# Mutating a minibinder against a c-type cytochrome

The starting design is a helical minibinder of 94 residues that lays its first two helices against a c-type cytochrome from Rhodoblastus acidophilus. All structures and outcomes here are computed predictions, and none has been tested experimentally.

Target sequence: MAFFNRGSLSLAASFIVLFSAGAVRAEDSKPAAVSPQAVQAKLVFCKTCHGLSGQGFLGAQPIPRLAGQQPEYIAYELTALKEHRRTDPFMNEVTKGLSPEMIQAVSTQFKDLNPPPASPGPQALVAAGKKIYDEGVPSEEVPPCSACHGEDANGAGEFPRLAGQIYEYMVRELEEWDSIRGLDPKKPDNAAIMSPIAHKLSKDQKRAVSAYLSNLK

Starting binder: MDLEEKREKQVENAKEDPKKLLKLIIDMYRKGEFDDPDDIEEIAKGLEIPYKIMSPPNPVGQKLYQKAREAAEDDDDEDFEEYLEKLLEILEEN

Co-folded model of the target and the binder:
Amino acid sequence: MAFFNRGSLSLAASFIVLFSAGAVRAEDSKPAAVSPQAVQAKLVFCKTCHGLSGQGFLGAQPIPRLAGQQPEYIAYELTALKEHRRTDPFMNEVTKGLSPEMIQAVSTQFKDLNPPPASPGPQALVAAGKKIYDEGVPSEEVPPCSACHGEDANGAGEFPRLAGQIYEYMVRELEEWDSIRGLDPKKPDNAAIMSPIAHKLSKDQKRAVSAYLSNLK
Amino acid sequence: MDLEEKREKQVENAKEDPKKLLKLIIDMYRKGEFDDPDDIEEIAKGLEIPYKIMSPPNPVGQKLYQKAREAAEDDDDEDFEEYLEKLLEILEEN
């Protein structure tokens, strides 16, 4: 019996093509981990508008300083912009492309920057502004700004740094607070903390406190 | 200080920033550090601000910026880098 003709080589060869159980990644194309390279690419984009040092820019519309800003505040505001709890057509569009993980990663990248103020307000208003910052406006039930934003206006946690911020940006934010910050009761937001303050300050007081803050280093 | 004086001072204080930013973008692009094509398109759109700081009004620079943006939107990598290099040359001459 010299030959068994059933070599069954096909059975030995049935080791296998593993089909790609993990091939579908479209919804997973934004994984939890972000590479340092991807973070740097997003940072370069941020800096095209906010400045190489994050100093901000006074143009036709003021673009805020990010330098020295609290990471928790940046992350909160990027999320608010993404969720349309804060209205800015450009930043609303930008934040659509940011995953929660990318938001966290870029939010830490500006803390250690401290360029000079890019757009300080009028010196003539600084003394009046300092008084409002330190004492509030007791007759209008406006508390000292320093109680939340700190003696040096550097902020803490989700309370933003105000020191060195673009003067025109701060004036606009205070004057248009409620329209920019969608205070929808169905979408609670930290902006509600500042809403009564923005309401109670006069235009001249908003300019004065913004002049003081925008001149701080 | 009036708005025009503030703008002139802002331009003078930051006049090197657009050049440094553009050099950084070109270097990262050459190294293949932009993995996502959407990042290139975003950066091209964002470059309008630093360009306006540096060179108002420069018709050649405006055309080069527009062509760099169009190249980024069309995913035309060879033209995008070329237009950025030409834009940088204009900025370094001024």

Binder helix 1 begins against the target's loops. Its Lys6 forms a salt bridge with target Glu168, Gln10 lies on target Phe57 and Leu58, and Asp17 hydrogen-bonds to target Gln55. Further along, binder Ile25 and Met28 meet Val44 on a target helix. Binder helix 2 covers the same helix, with Glu42 paired to target Lys42 and Ile43 against target Val44 and Phe45. Every mutation below is in the binder, and each step starts from the best design so far.

1. Gln10Ala shortens a helix 1 side chain that rests on target Phe57 and Leu58 and hydrogen-bonds to the Leu58 backbone. Computed binding goes down sharply, and the starting design stays. The variant cannot be placed reliably on the target. A methyl group cannot replace the amide's hydrogen bond, so the glutamine probably helps fix helix 1 to this loop.

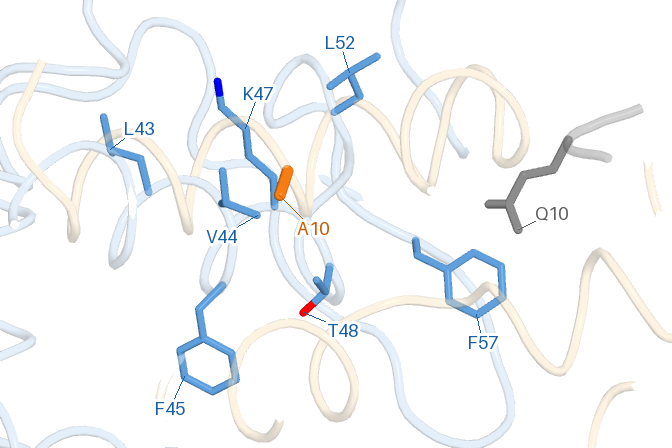
Gln10Ala in an overlay with target Lys47, Leu52 and Phe57, with the old side chain gray, the new one orange and target residues blue. In every panel, a dashed line is a polar contact in that particular model; the text goes by what most predictions agree on, which may be fewer bonds.

2. Gln10Ala+Ile49Tyr combines that truncation with an aromatic ring in helix 2, where the isoleucine touches target Cys49. The pair scores far below the starting design and is dropped. Again no dependable binding mode emerges. Gln10Ala alone does as much damage, so this says little about the tyrosine except that it offers no rescue.

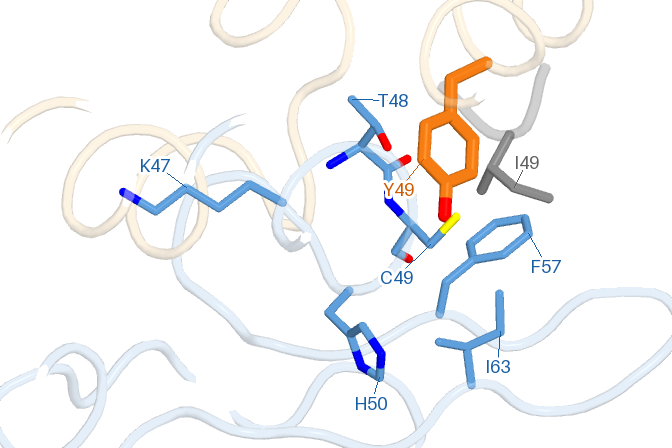
Ile49Tyr superposed near target Thr48, Cys49, Phe57 and Ile63.

3. Pro50Ser replaces a helix 2 proline that only grazes target Thr48. The mutation is predicted to improve binding and is carried forward. Ser50 hydrogen-bonds to the backbone of target Thr48 and lies against Cys49, which binder Ile49 now leaves. Binder Leu47 also gains contact with target Thr48, and binder Leu3 with target Leu58 and Glu168. A small hydroxyl side chain seems well suited to this close approach to the target backbone, and removing a proline may also let the helix settle.

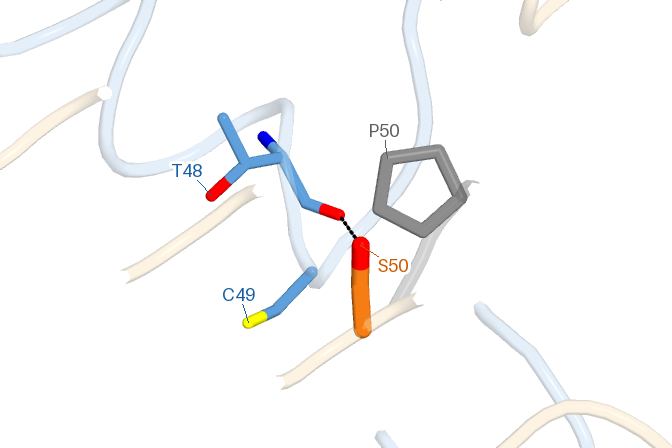
Pro50Ser in an overlay with target Thr48 and Cys49.

4. Ile25Met exchanges the branched helix 1 residue that sits on target Val44 for a longer, more flexible one. It underperforms the Ser50 design in silico and is set aside. Met25 finds no stable partner, and although a few contacts appear elsewhere, binder Lys6 slips off target Leu58 and binder Ser50 off target Cys49. Hydrophobicity alone is apparently not enough here, and the compact shape of isoleucine probably fits the valine better.

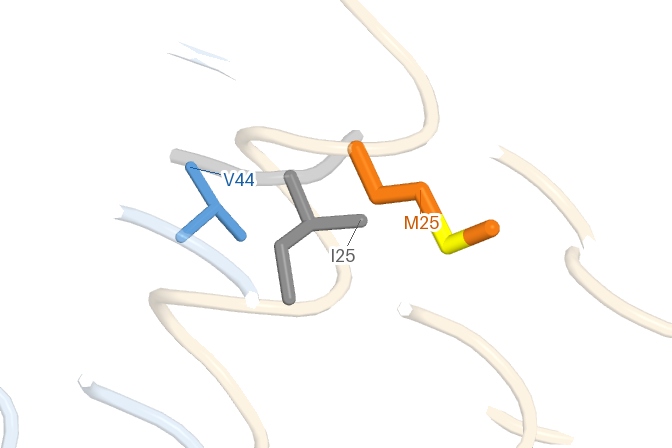
Ile25Met beside target Val44.

5. Glu42Arg+Ile43Ala alters two neighbours in helix 2. The glutamate pairs with target Lys42 and touches Phe45, while the isoleucine covers target Val44 and Phe45. Computed binding goes down, so neither mutation is kept. Arg42 still touches Phe45 but brings a positive charge close to Lys42, and Ala43 hardly reaches Phe45. Repulsion and lost hydrophobic packing are both plausible causes, and this step cannot separate them.

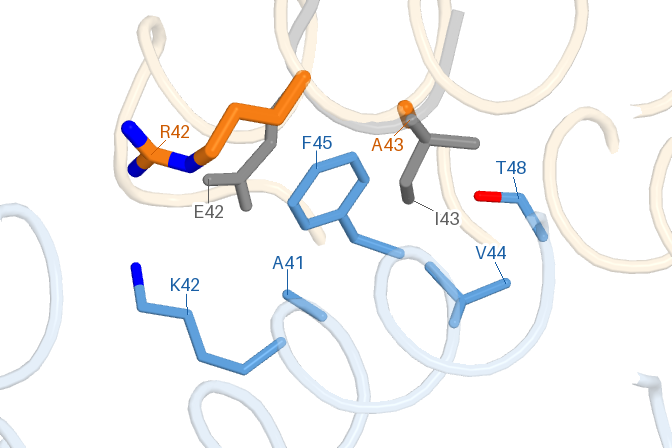
Glu42Arg+Ile43Ala with target Lys42, Val44 and Phe45.

6. Arg7Tyr puts a ring in place of a helix 1 arginine that lies along target Leu58 and Gly59 and hydrogen-bonds to the backbone of Gly59 and Ala60. The variant scores far below the best design so far, and Arg7 stays. No convincing complex forms in the prediction. Backbone carbonyls in a loop suit a flexible, positively charged donor, and a rigid phenol probably cannot reach them in the same way.

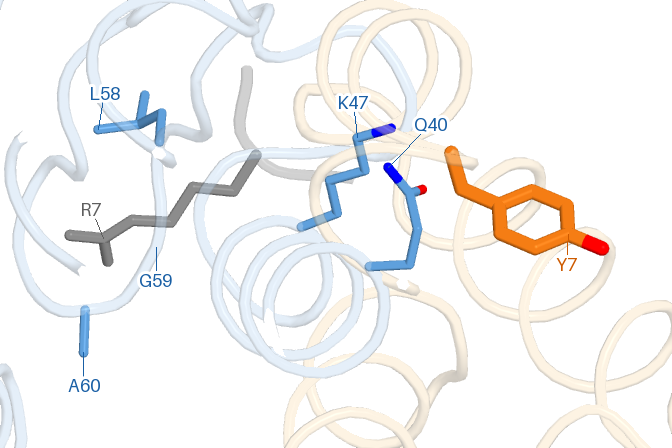
Arg7Tyr superposed near target Leu58, Gly59 and Ala60.

7. Arg7Met+Leu21Glu changes the same loop-binding arginine, along with a helix 1 leucine that rests on target Lys47 and Thr48. Together they are predicted to impair binding severely and are discarded. The binder's position is too uncertain for contacts to be read. Methionine cannot donate arginine's hydrogen bonds, and glutamate may be costly to bury even near a lysine, so either could be responsible.

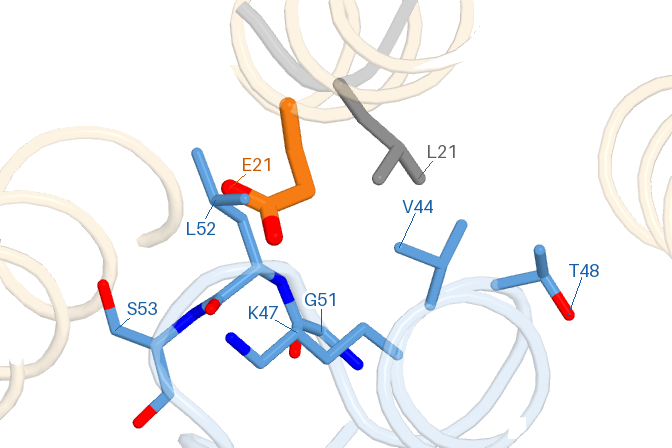
Leu21Glu in an overlay with target Val44, Lys47, Thr48 and Leu52.

8. Glu42Pro+Ser50Asp replaces the salt-bridge partner of target Lys42 and the serine that contacts target Thr48 and Cys49. Computed binding goes down steeply, leaving the Ser50 design in place. Without a trustworthy complex, the explanation rests on chemistry. Proline gives up the charge pair and may distort helix 2, while aspartate lacks a hydroxyl to donate to the target backbone.

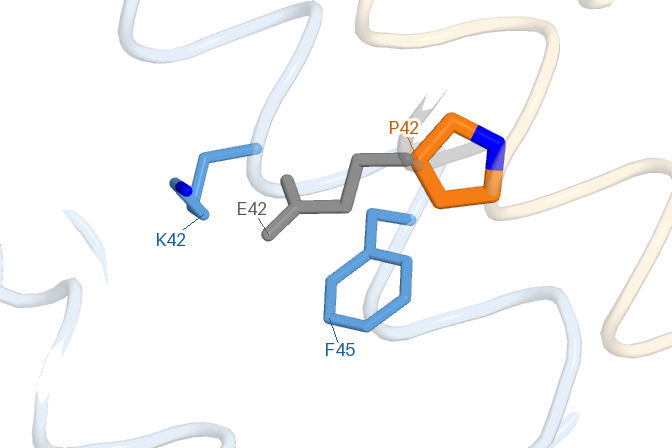
Glu42Pro superposed beside target Lys42 and Phe45.

9. Ile25Phe+Leu47Asp enlarges the helix 1 residue on target Val44 and puts a charge where a helix 2 leucine touches target Thr48. This variant underperforms by a wide margin in silico and is not retained. It has no well-defined placement on the target. The ring may be too bulky for the isoleucine's space, and the aspartate may lose its water without gaining a partner.

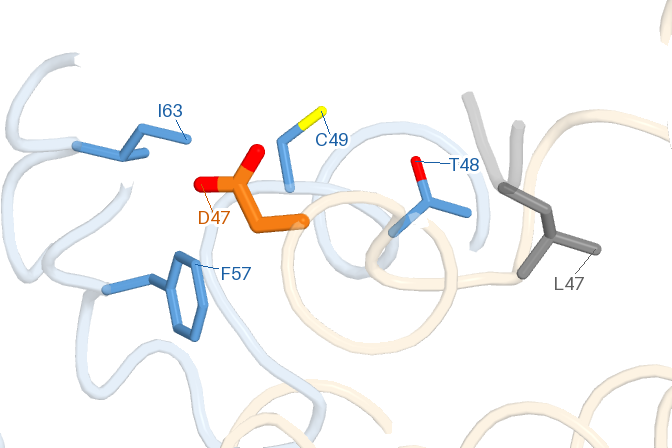
Leu47Asp in an overlay with target Thr48, Cys49, Phe57 and Ile63.

10. Gly46Leu adds a side chain where helix 2 just brushes target Phe45, Thr48 and Cys49. It scores far below the best design so far, so the glycine remains. The prediction no longer settles on a docked arrangement. Most likely the two helices pass so closely here that a leucine forces them apart, which suggests that light contact need not mean spare room.

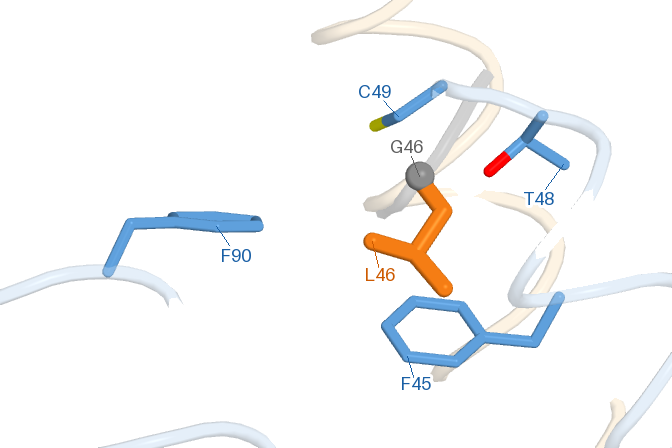
Gly46Leu superposed among target Phe45, Thr48, Cys49 and Phe90.

11. Arg7Lys+Gln10Ser changes both helix 1 residues that hydrogen-bond to the target backbone from Leu58 to Ala60. Computed binding is essentially unchanged, and the pair is not adopted. Lys7 lies along that stretch and bonds to the Ala60 backbone, while Ser10 keeps a bond to the Leu58 backbone. Set beside the earlier substitutions at these positions, this suggests that a well-placed donor matters more than the exact residue supplying it.

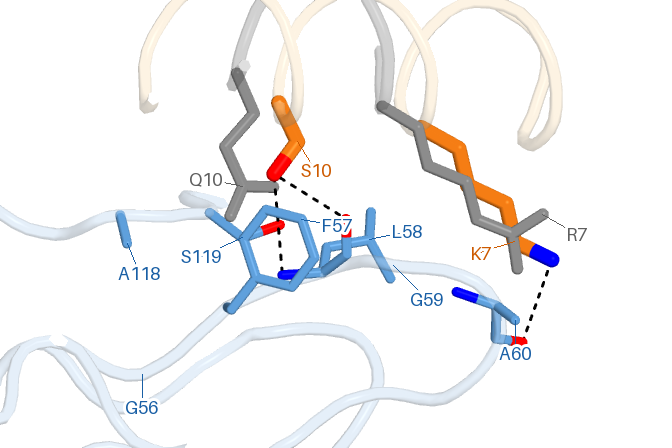
Arg7Lys+Gln10Ser with target Phe57, Leu58, Gly59 and Ala60.

12. Lys45Met+Ile49Tyr acts on helix 2, where the lysine has no lasting target contact and the isoleucine now touches target Phe90. The variant outperforms the Ser50 design in silico and becomes the best design so far. Binder Met45 settles against target Phe45, and Tyr49 keeps the contact with Phe90. Binder Glu33 and Asp35 also gain hydrogen bonds to target Gln37. Methionine and tyrosine both tend to pack well against aromatic rings, which may explain the gain, but neither can be credited alone.

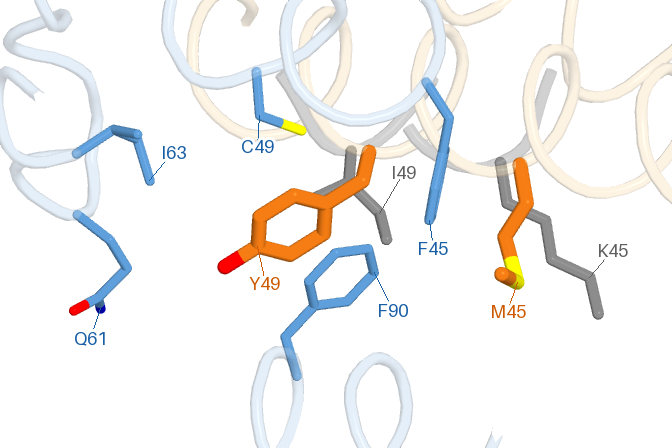
Lys45Met+Ile49Tyr in an overlay with target Phe45, Cys49 and Phe90.

13. Gln10Ala+Ala14Gly trims the glutamine on target Phe57 and Leu58, together with a helix 1 alanine that makes no consistent contact. The pair is predicted to impair binding greatly relative to the step 12 design and is dropped. The binder shifts, so that Ala10 touches target Ala118 and binder Leu3 and Lys6 both leave target Leu58. Losing the backbone hydrogen bond probably loosens this end of the helix, and glycine may add flexibility.

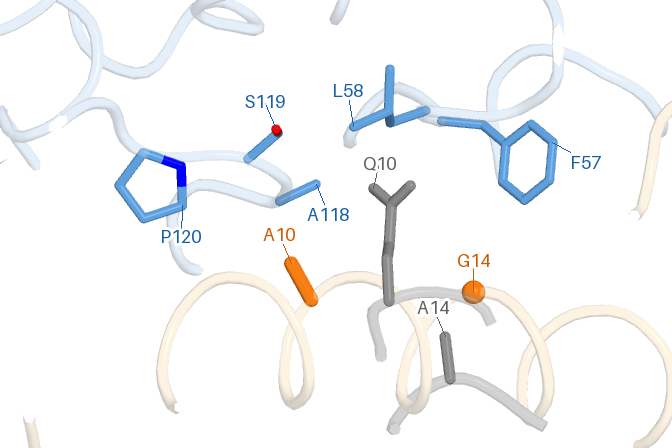
Gln10Ala+Ala14Gly with target Phe57, Leu58 and Ala118.

14. Ala14Gly+Asp38Glu changes one residue in each of the first two helices, neither in regular contact with the target. Computed binding goes down, and both original residues stay. The replacements make no stable contacts either, but binder Arg7, Val11 and Glu41 lose their packing against target Ala60, Phe57 and Ala2, respectively. Contacts at the mutated sites do not explain the result, though glycine could be weakening helix 1.

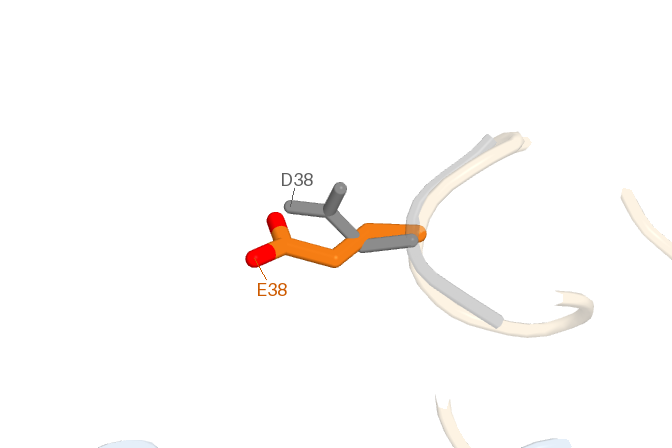
Asp38Glu, with no target residue near enough to be drawn.

15. Gln10Ala+Ile53Gln removes the amide that bonds to target Leu58 and changes a helix 2 isoleucine that lies on target Phe57 and Ile63, its backbone bonded to that of Ala60. The variant scores below the best design so far and is not kept. Ala10 still touches Leu58 but makes no hydrogen bond. Gln53 keeps the Phe57 and Ala60 contacts and gains a bond to the target Gln61 backbone, but loses Ile63. The new bond apparently does not make up for the losses at the two sites.

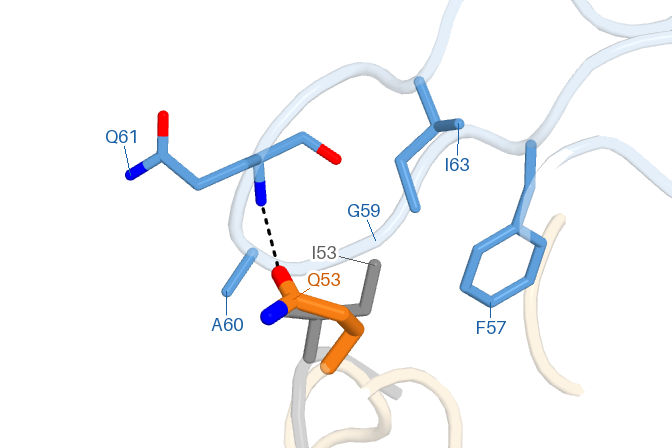
Ile53Gln with target Phe57, Ala60, Gln61 and Ile63.

16. Ile53Gln+Pro57Leu pairs the same change over target Phe57 and Ile63 with one at a binder loop proline that has no persistent target contact. It underperforms in silico, and the step 12 design stands. Gln53 bonds to the backbone of target Ala60 and Gln61 but again gives up Ile63, while Leu57 finds no partner. This patch may prefer hydrophobic packing to extra hydrogen bonds, although Ile53Gln is never tested alone and losing the proline could also matter.

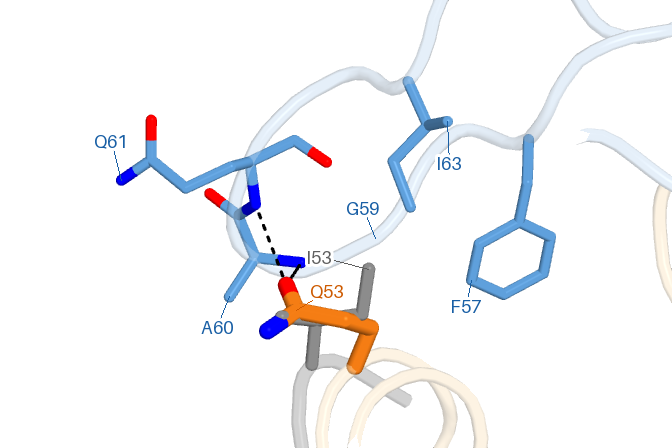
Ile53Gln near target Phe57, Gly59, Ala60, Gln61 and Ile63.

The best design overall comes from step 12 and carries Lys45Met+Ile49Tyr+Pro50Ser. It scores far above the starting design, and its interface is predicted with confidence.

Final binder: MDLEEKREKQVENAKEDPKKLLKLIIDMYRKGEFDDPDDIEEIAMGLEYSYKIMSPPNPVGQKLYQKAREAAEDDDDEDFEEYLEKLLEILEEN

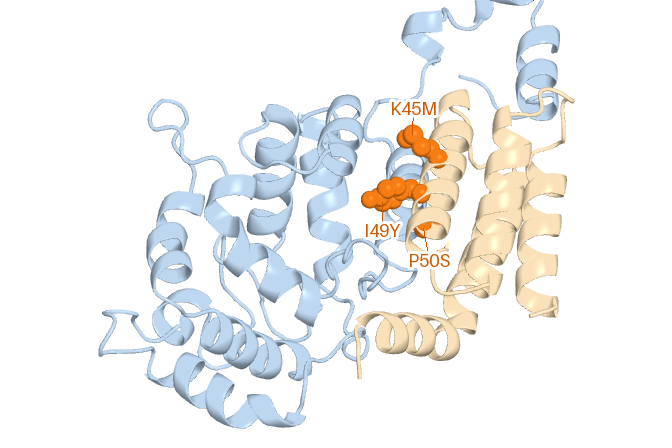
The whole final complex, with the target pale blue, the binder pale orange and the side chains from Lys45Met+Ile49Tyr+Pro50Ser as orange spheres.

The predictions favor a binder that offers hydrogen bonds to the target's backbone and closely fitted nonpolar surface to its side chains. Along the target loop from Leu58 to Ala60, binder positions 7 and 10 appear to need donors: arginine and glutamine serve, and lysine with serine does about as well. At position 50, serine is preferred to proline and bonds to the backbone of target Thr48.

Against the target helix, the favored design has Ile25 on target Val44, Ile43 on Val44 and Phe45, and Leu21 and Leu47 around Thr48, with Glu42 opposite target Lys42 and glycine at position 46. Binder Met45 and Tyr49, favored as a pair, cover target Phe45 and Phe90, while Ile53 covers target Phe57 and Ile63.

The clearest things to avoid are alanine at binder position 10, tyrosine at 7, methionine at 25 and a bulky residue such as leucine at 46. The combined mutations also argue, less directly, against acidic residues at the hydrophobic contacts, a positive charge facing target Lys42, and new prolines or glycines within the interface helices.